User: The target is the regulatory protein RecX from Candidatus Saccharibacteria, possibly a single domain of it: MKITSITPQQRTEGRYSVYVDGEFALGVGEDELVRLGLYTGQELTGDQLERARAEAEFSKAYQRVVNYISIRPRSEREITDYMRRKSYSVETARAVLDKVKRLQLVDDQAFARSWVEWRQSTTPRSRYQLQQELGQKGVDEETIEEALSGIDENEQVHVARALIDKKGHRYSSRQKLMSYLSRQGFTYDTIQKALDEEAE

The starting binder is a nanobody: QVQLQESGGGLVQAGGSLRLSCAASGYTFIFYPMGWYRQAPGKEREFVAAINIVGRTKYADSVKGRFTISRDNAKNTVYLQMNSLKPEDTAVYYCAARDPFDGEYLYWGQGTQVTVSS

Computed backbone of the complex, before any changes:
Amino acid sequence: MKITSITPQQRTEGRYSVYVDGEFALGVGEDELVRLGLYTGQELTGDQLERARAEAEFSKAYQRVVNYISIRPRSEREITDYMRRKSYSVETARAVLDKVKRLQLVDDQAFARSWVEWRQSTTPRSRYQLQQELGQKGVDEETIEEALSGIDENEQVHVARALIDKKGHRYSSRQKLMSYLSRQGFTYDTIQKALDEEAE
Amino acid sequence: QVQLQESGGGLVQAGGSLRLSCAASGYTFIFYPMGWYRQAPGKEREFVAAINIVGRTKYADSVKGRFTISRDNAKNTVYLQMNSLKPEDTAVYYCAARDPFDGEYLYWGQGTQVTVSS
Repeated sequence: MKITSITPQQRTEGRYSVYVDGEFALGVGEDELVRLGLYTGQELTGDQLERARAEAEFSKAYQRVVNYISIRPRSEREITDYMRRKSYSVETARAVLDKVKRLQLVDDQAFARSWVEWRQSTTPRSRYQLQQELGQKGVDEETIEEALSGIDENEQVHVARALIDKKGHRYSSRQKLMSYLSRQGFTYDTIQKALDEEAE
Repeated sequence: QVQLQESGGGLVQAGGSLRLSCAASGYTFIFYPMGWYRQAPGKEREFVAAINIVGRTKYADSVKGRFTISRDNAKNTVYLQMNSLKPEDTAVYYCAARDPFDGEYLYWGQGTQVTVSS
């Protein structure tokens, strides 16, 4: 098989279309052209072409995953789901995930801790709500429990009291307010302590 | 929360070089976009450089080509390499960390003095 042309892609700067025996074979970036040693007139075996395609897929997937991470931190499941939605091969998805983990761009323990820190510094949540949010991100139960280990009852009472101060006027009875706080995921003991207004 | 400590400031001749370091505490450093700001006496604090969690950088026009921001996630440290220093670079330099989940909150270090003599 012979590379018959290498042409710039019109809509994607810095990317090229490689044609083999007159037909489109793969898209590559400029760095991949150099690294793979691709040139017009080059003879390729079927195995060499297949390896070039796999390398091109990896490079494209890696760049897209890095862009995805640059927006905000991602869990491992978010990364694998992203690559599945983009229809990358299982082998490419595994290789990209392994690389971003080695580079410390993805780490579920760090992700869960950062999520909890961010939530509790901006819009504080019950422990239950944090569990649900992290579970939706695909973080495993042991990692979630570790990330929540710094959230004790006193912190939860403080969060519940802040909610009462902000929204308590909406409720005509203690029972209705307790029902609201229960729906927010606070435990009965936390709710009781947050509503306890004992004077000195 | 994130605690930041700058070091590496001092007195240097014009045309010289200096490397600032910012040590960050916490396991979550890898997810904090980081930056350097500076404040000269009687002036407002101004942006110098930033580096995001994937290592992409931005610079103020006044320092492009002379300053380089980098990060070492294994050491929880951000660096500012300052070359071709000018007297107008004299300021207190502050390390800053941005909330990684779209927050507007910035965490600040104590600052380190850089003085460039003519």

Where does it sit?

Expert: On a mostly helical site spanning target Gln63 to Pro73 and Gln104 to Thr122. All structures and outcomes here are computer predictions, not laboratory measurements. Numbering runs sequentially along each chain, without an antibody scheme.

User: What comes of swapping isoleucine 30 to arginine and glycine 103 to arginine?

Expert: Ile30 in CDR1 grazes target Gln104 and Ala110, while Gly103 in CDR3 has no lasting contact. The mutant is expected to enhance affinity and becomes the current lead. Arg30 forms a salt bridge with target Asp107, and Arg103 hydrogen-bonds to the target's Ile71 backbone, though binder Thr28 loses its bond to target Glu117. Either swap could be responsible.

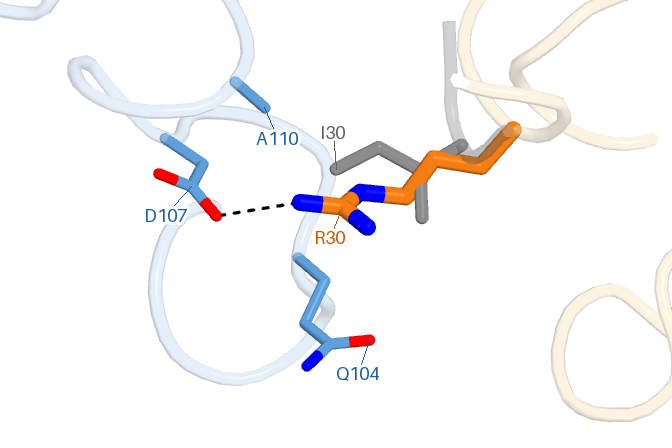
Isoleucine 30 (gray) to arginine (orange), with target Gln104, Asp107 and Ala110 in blue. Each close-up shows one of several predicted models, with close polar atoms joined by dashes; a bond that most other predictions lack is treated as absent in the text.

User: And arginine 103 to leucine?

Expert: Arg103 makes that backbone bond. The swap is predicted to weaken binding. Leucine only brushes target Ile71, and its side chain cannot donate a hydrogen bond, which probably explains the loss.

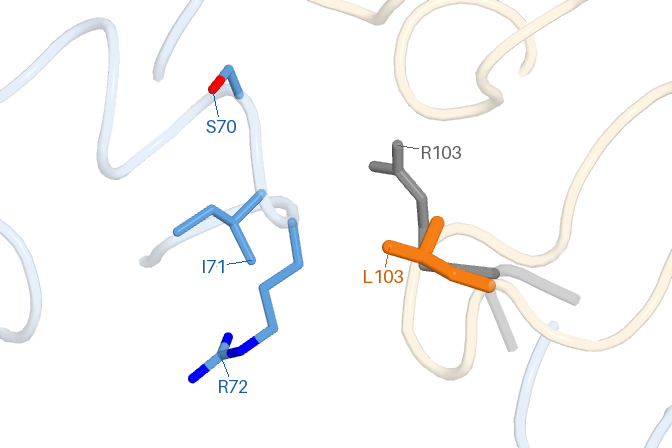
Arginine 103 to leucine, beside target Ser70, Ile71 and Arg72.

User: What about phenylalanine 31 to lysine?

Expert: Phe31 in CDR1 rests against target Pro73, Ala110 and Phe111. The modelled interface deteriorates sharply. No reliable pose emerges, plausibly because this nonpolar patch cannot accommodate a charge in place of a ring.

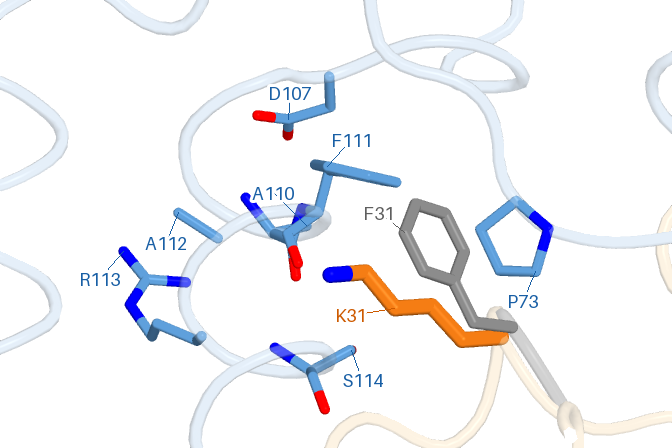
Phenylalanine 31 to lysine, overlaid on the earlier pose near target Pro73, Ala110 and Phe111.

User: Phenylalanine 101 to valine?

Expert: Phe101 in CDR3 nestles among target Arg72, Pro73, Phe111, Ser114, Trp115 and Trp118. This mutant is expected to reduce affinity greatly. The binder cannot be placed with confidence; valine is likely too small to fill this aromatic pocket.

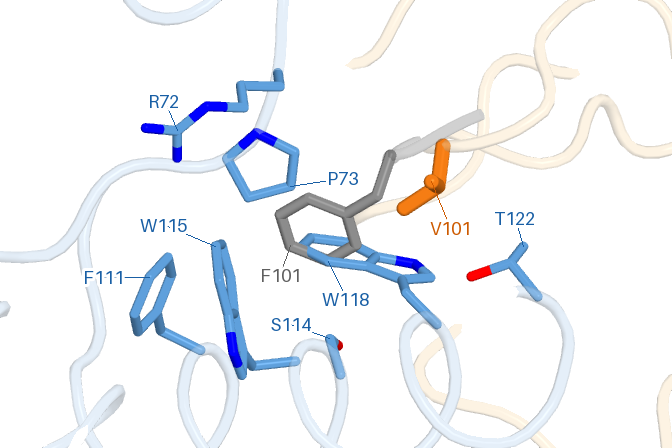
Phenylalanine 101 to valine, among target Phe111, Trp115 and Trp118.

User: How does proline 100 to glycine fare?

Expert: Pro100 in CDR3 lies against target Pro73. The swap is predicted to be harmful. Glycine merely skims target Ile71, Arg72 and Pro73, although binder Val54 gains contact with target Leu105. Removing the ring may cost both packing and loop rigidity.

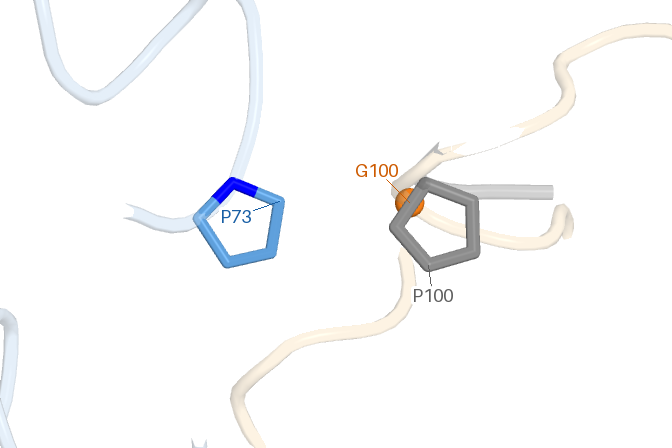
Proline 100 to glycine, next to target Pro73.

User: And aspartate 99 to tyrosine?

Expert: Asp99 in CDR3 hardly reaches target Trp118. The modelled interface improves, making this the current lead. Tyrosine lies against target Trp118, Ser121 and Thr122, and the surface its ring covers seems to outweigh the loss of binder Arg103's hydrogen bond.

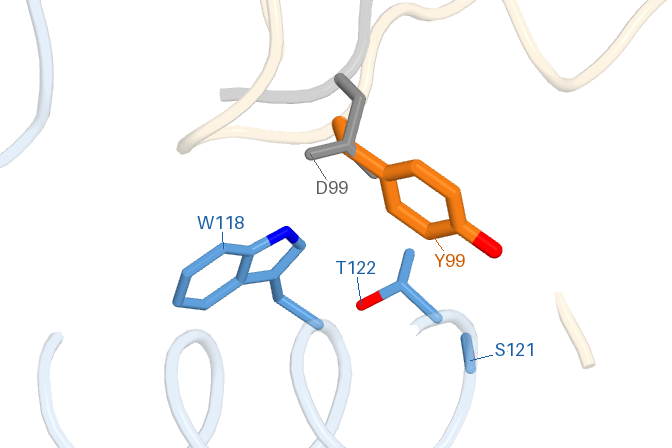
Aspartate 99 to tyrosine, with target Trp118, Ser121 and Thr122.

User: Valine 54 to alanine?

Expert: Val54 in CDR2 contacts target Val66, Ile69 and Ser70. The mutant is expected to reduce affinity. Alanine keeps only faint contact with target Val66, Ser70 and Leu105, presumably being too short for this largely hydrophobic surface.

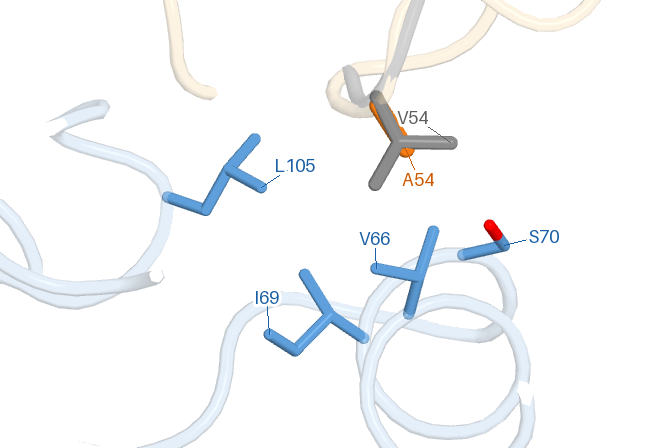
Valine 54 to alanine, facing target Val66, Ile69, Ser70 and Leu105.

User: What about tyrosine 27 to arginine with isoleucine 53 to valine?

Expert: Tyr27 in CDR1 grazes target Glu117, and Ile53 in CDR2 sits on target Ile69 and Pro73. The pair is predicted to weaken binding. Arg27 presses against the target's similarly charged Arg113, Val53 makes only glancing contacts, and binder Thr28 picks up target Ser114. Repulsion, lost packing or both could be to blame.

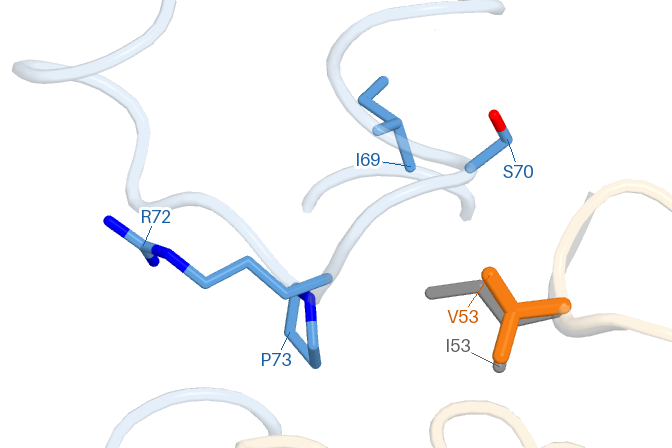
Isoleucine 53 to valine, near target Ile69, Ser70 and Pro73.

User: Threonine 28 to methionine?

Expert: Thr28 in CDR1 touches target Ala110 and, in the current lead, again hydrogen-bonds to target Glu117. The modelled interface deteriorates. Methionine meets target Ala110 and Arg113 but has no hydroxyl, so the added packing apparently fails to replace the bond.

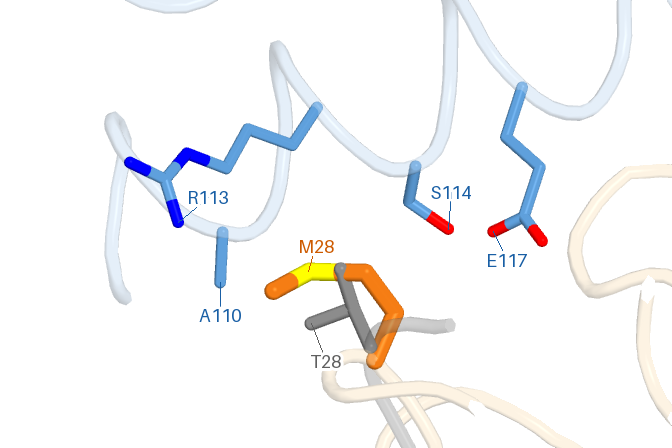
Threonine 28 to methionine, with target Ala110, Arg113 and Glu117.

User: And tyrosine 27 to phenylalanine?

Expert: Tyr27 has just its light contact with target Glu117. The swap is predicted to be helpful and joins the current lead. Phenylalanine touches that residue just as lightly, while binder Phe31 gains target Leu105. The effect may be indirect, since position 27's own contacts don't explain it.

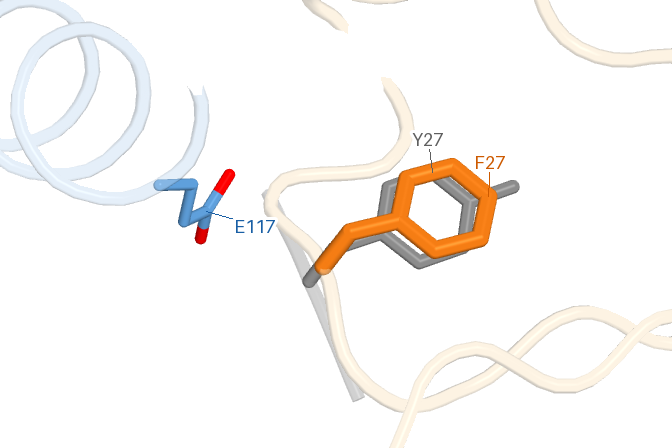
Tyrosine 27 to phenylalanine, beside target Glu117.

User: What does phenylalanine 31 to tryptophan do?

Expert: Phe31 now contacts target Pro73, Leu105, Ala110, Phe111 and Ser114. The mutant is expected to reduce affinity. Tryptophan trades target Leu105 and Ser114 for Val106 and Asp107, and binder Asp102 loses its hydrogen bond to target Trp118. The larger ring may disturb the fit.

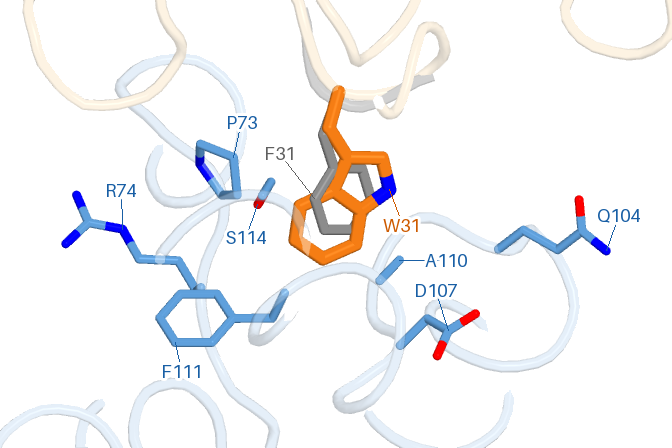
Phenylalanine 31 to tryptophan, among target Pro73, Asp107, Ala110 and Phe111.

User: Isoleucine 53 to leucine?

Expert: Ile53 leans on target Ile69 and Pro73. The swap is predicted to be harmless but no gain, so isoleucine stays. Leucine keeps both contacts and adds target Ser70, while binder Phe31 and Val54 lose some packing, perhaps cancelling any benefit.

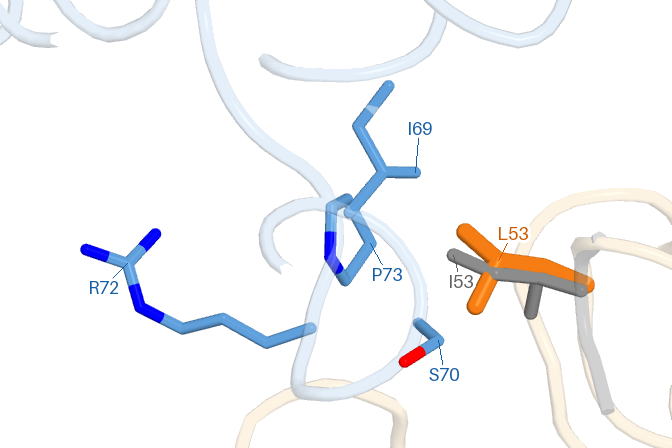
Isoleucine 53 to leucine, with target Ile69, Ser70 and Pro73.

User: Glutamate 104 to arginine?

Expert: Binder Glu104 in CDR3 has no stable target contact. Predicted binding is essentially unchanged, and the current lead stands. Arginine finds no partner either, which may explain the tolerance, although binder Asp102's bond to target Trp118 disappears.

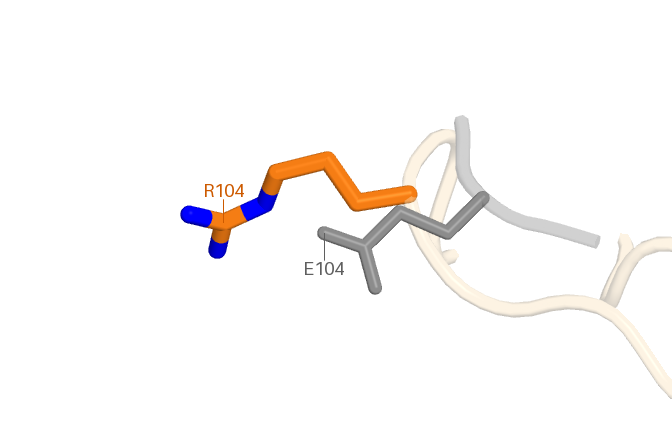
Glutamate 104 to arginine, with no target residue near enough to draw.

User: How about phenylalanine 27 to histidine with tyrosine 32 to leucine?

Expert: Phe27 brushes target Glu117, and Tyr32, also in CDR1, hydrogen-bonds to it. The mutant is predicted to weaken binding severely. Neither new residue holds a target contact. Binder Thr28 loses its packing on target Ala110 and its backbone bond to Glu117, and binder Phe31 leaves target Leu105, though binder Tyr105 gains target Thr122. CDR1 seems to loosen, but neither swap can be singled out.

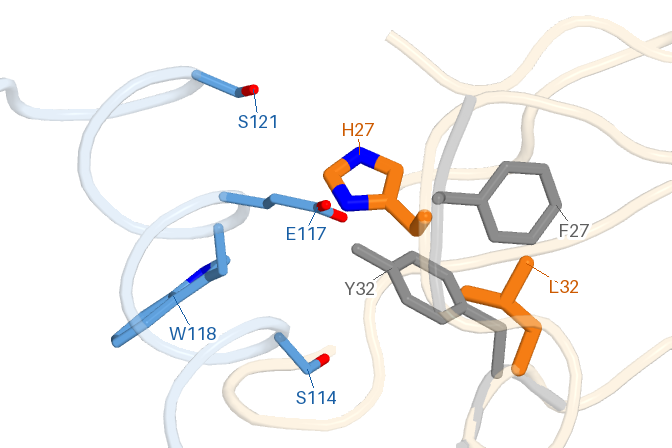
Phenylalanine 27 to histidine and tyrosine 32 to leucine, near target Ser114, Glu117 and Trp118.

User: And phenylalanine 31 to isoleucine?

Expert: Phe31 occupies the patch around target Phe111. The swap is predicted to be harmful. Isoleucine retains target Pro73, Ala110 and Ser114 but misses Leu105 and Phe111, suggesting that shape matters here as well as hydrophobicity.

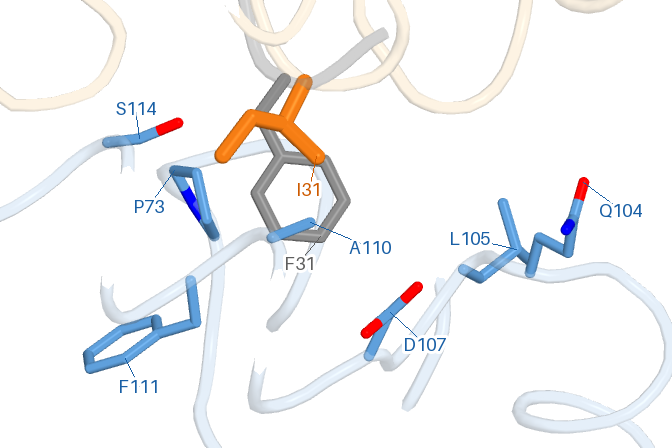
Phenylalanine 31 to isoleucine, with target Pro73, Leu105, Ala110 and Phe111.

User: Which design comes out best?

Expert: The one carrying tyrosine 27 to phenylalanine, isoleucine 30 to arginine, aspartate 99 to tyrosine and glycine 103 to arginine. Its interface is confidently modelled, and it is expected to bind far more strongly than the start.

Its sequence is: QVQLQESGGGLVQAGGSLRLSCAASGFTFRFYPMGWYRQAPGKEREFVAAINIVGRTKYADSVKGRFTISRDNAKNTVYLQMNSLKPEDTAVYYCAARYPFDREYLYWGQGTQVTVSS

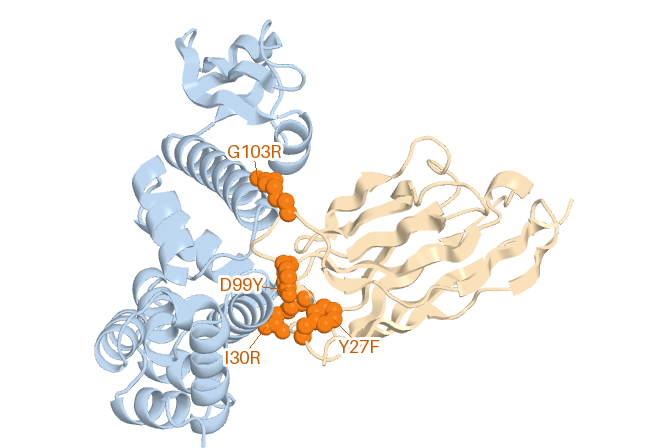
The final complex, with the target pale blue, the binder pale orange and changed side chains as orange spheres.

User: So what does this target want from a binder?

Expert: The predictions favor phenylalanines at binder positions 31 and 101, both against target Pro73 and Phe111. Around them they favor tyrosine at 99 beside target Trp118, proline at 100, valine at 54, and isoleucine or leucine at 53.

At the polar edge, they favor keeping binder Thr28 and probably Tyr32 as hydrogen-bond donors to target Glu117. Binder Arg30, facing target Asp107, and Arg103 are favored as a pair, and phenylalanine is preferred at 27.

They argue against lysine, tryptophan or isoleucine at 31, smaller side chains at 54, 100 or 101, and possibly positive charge near target Arg113.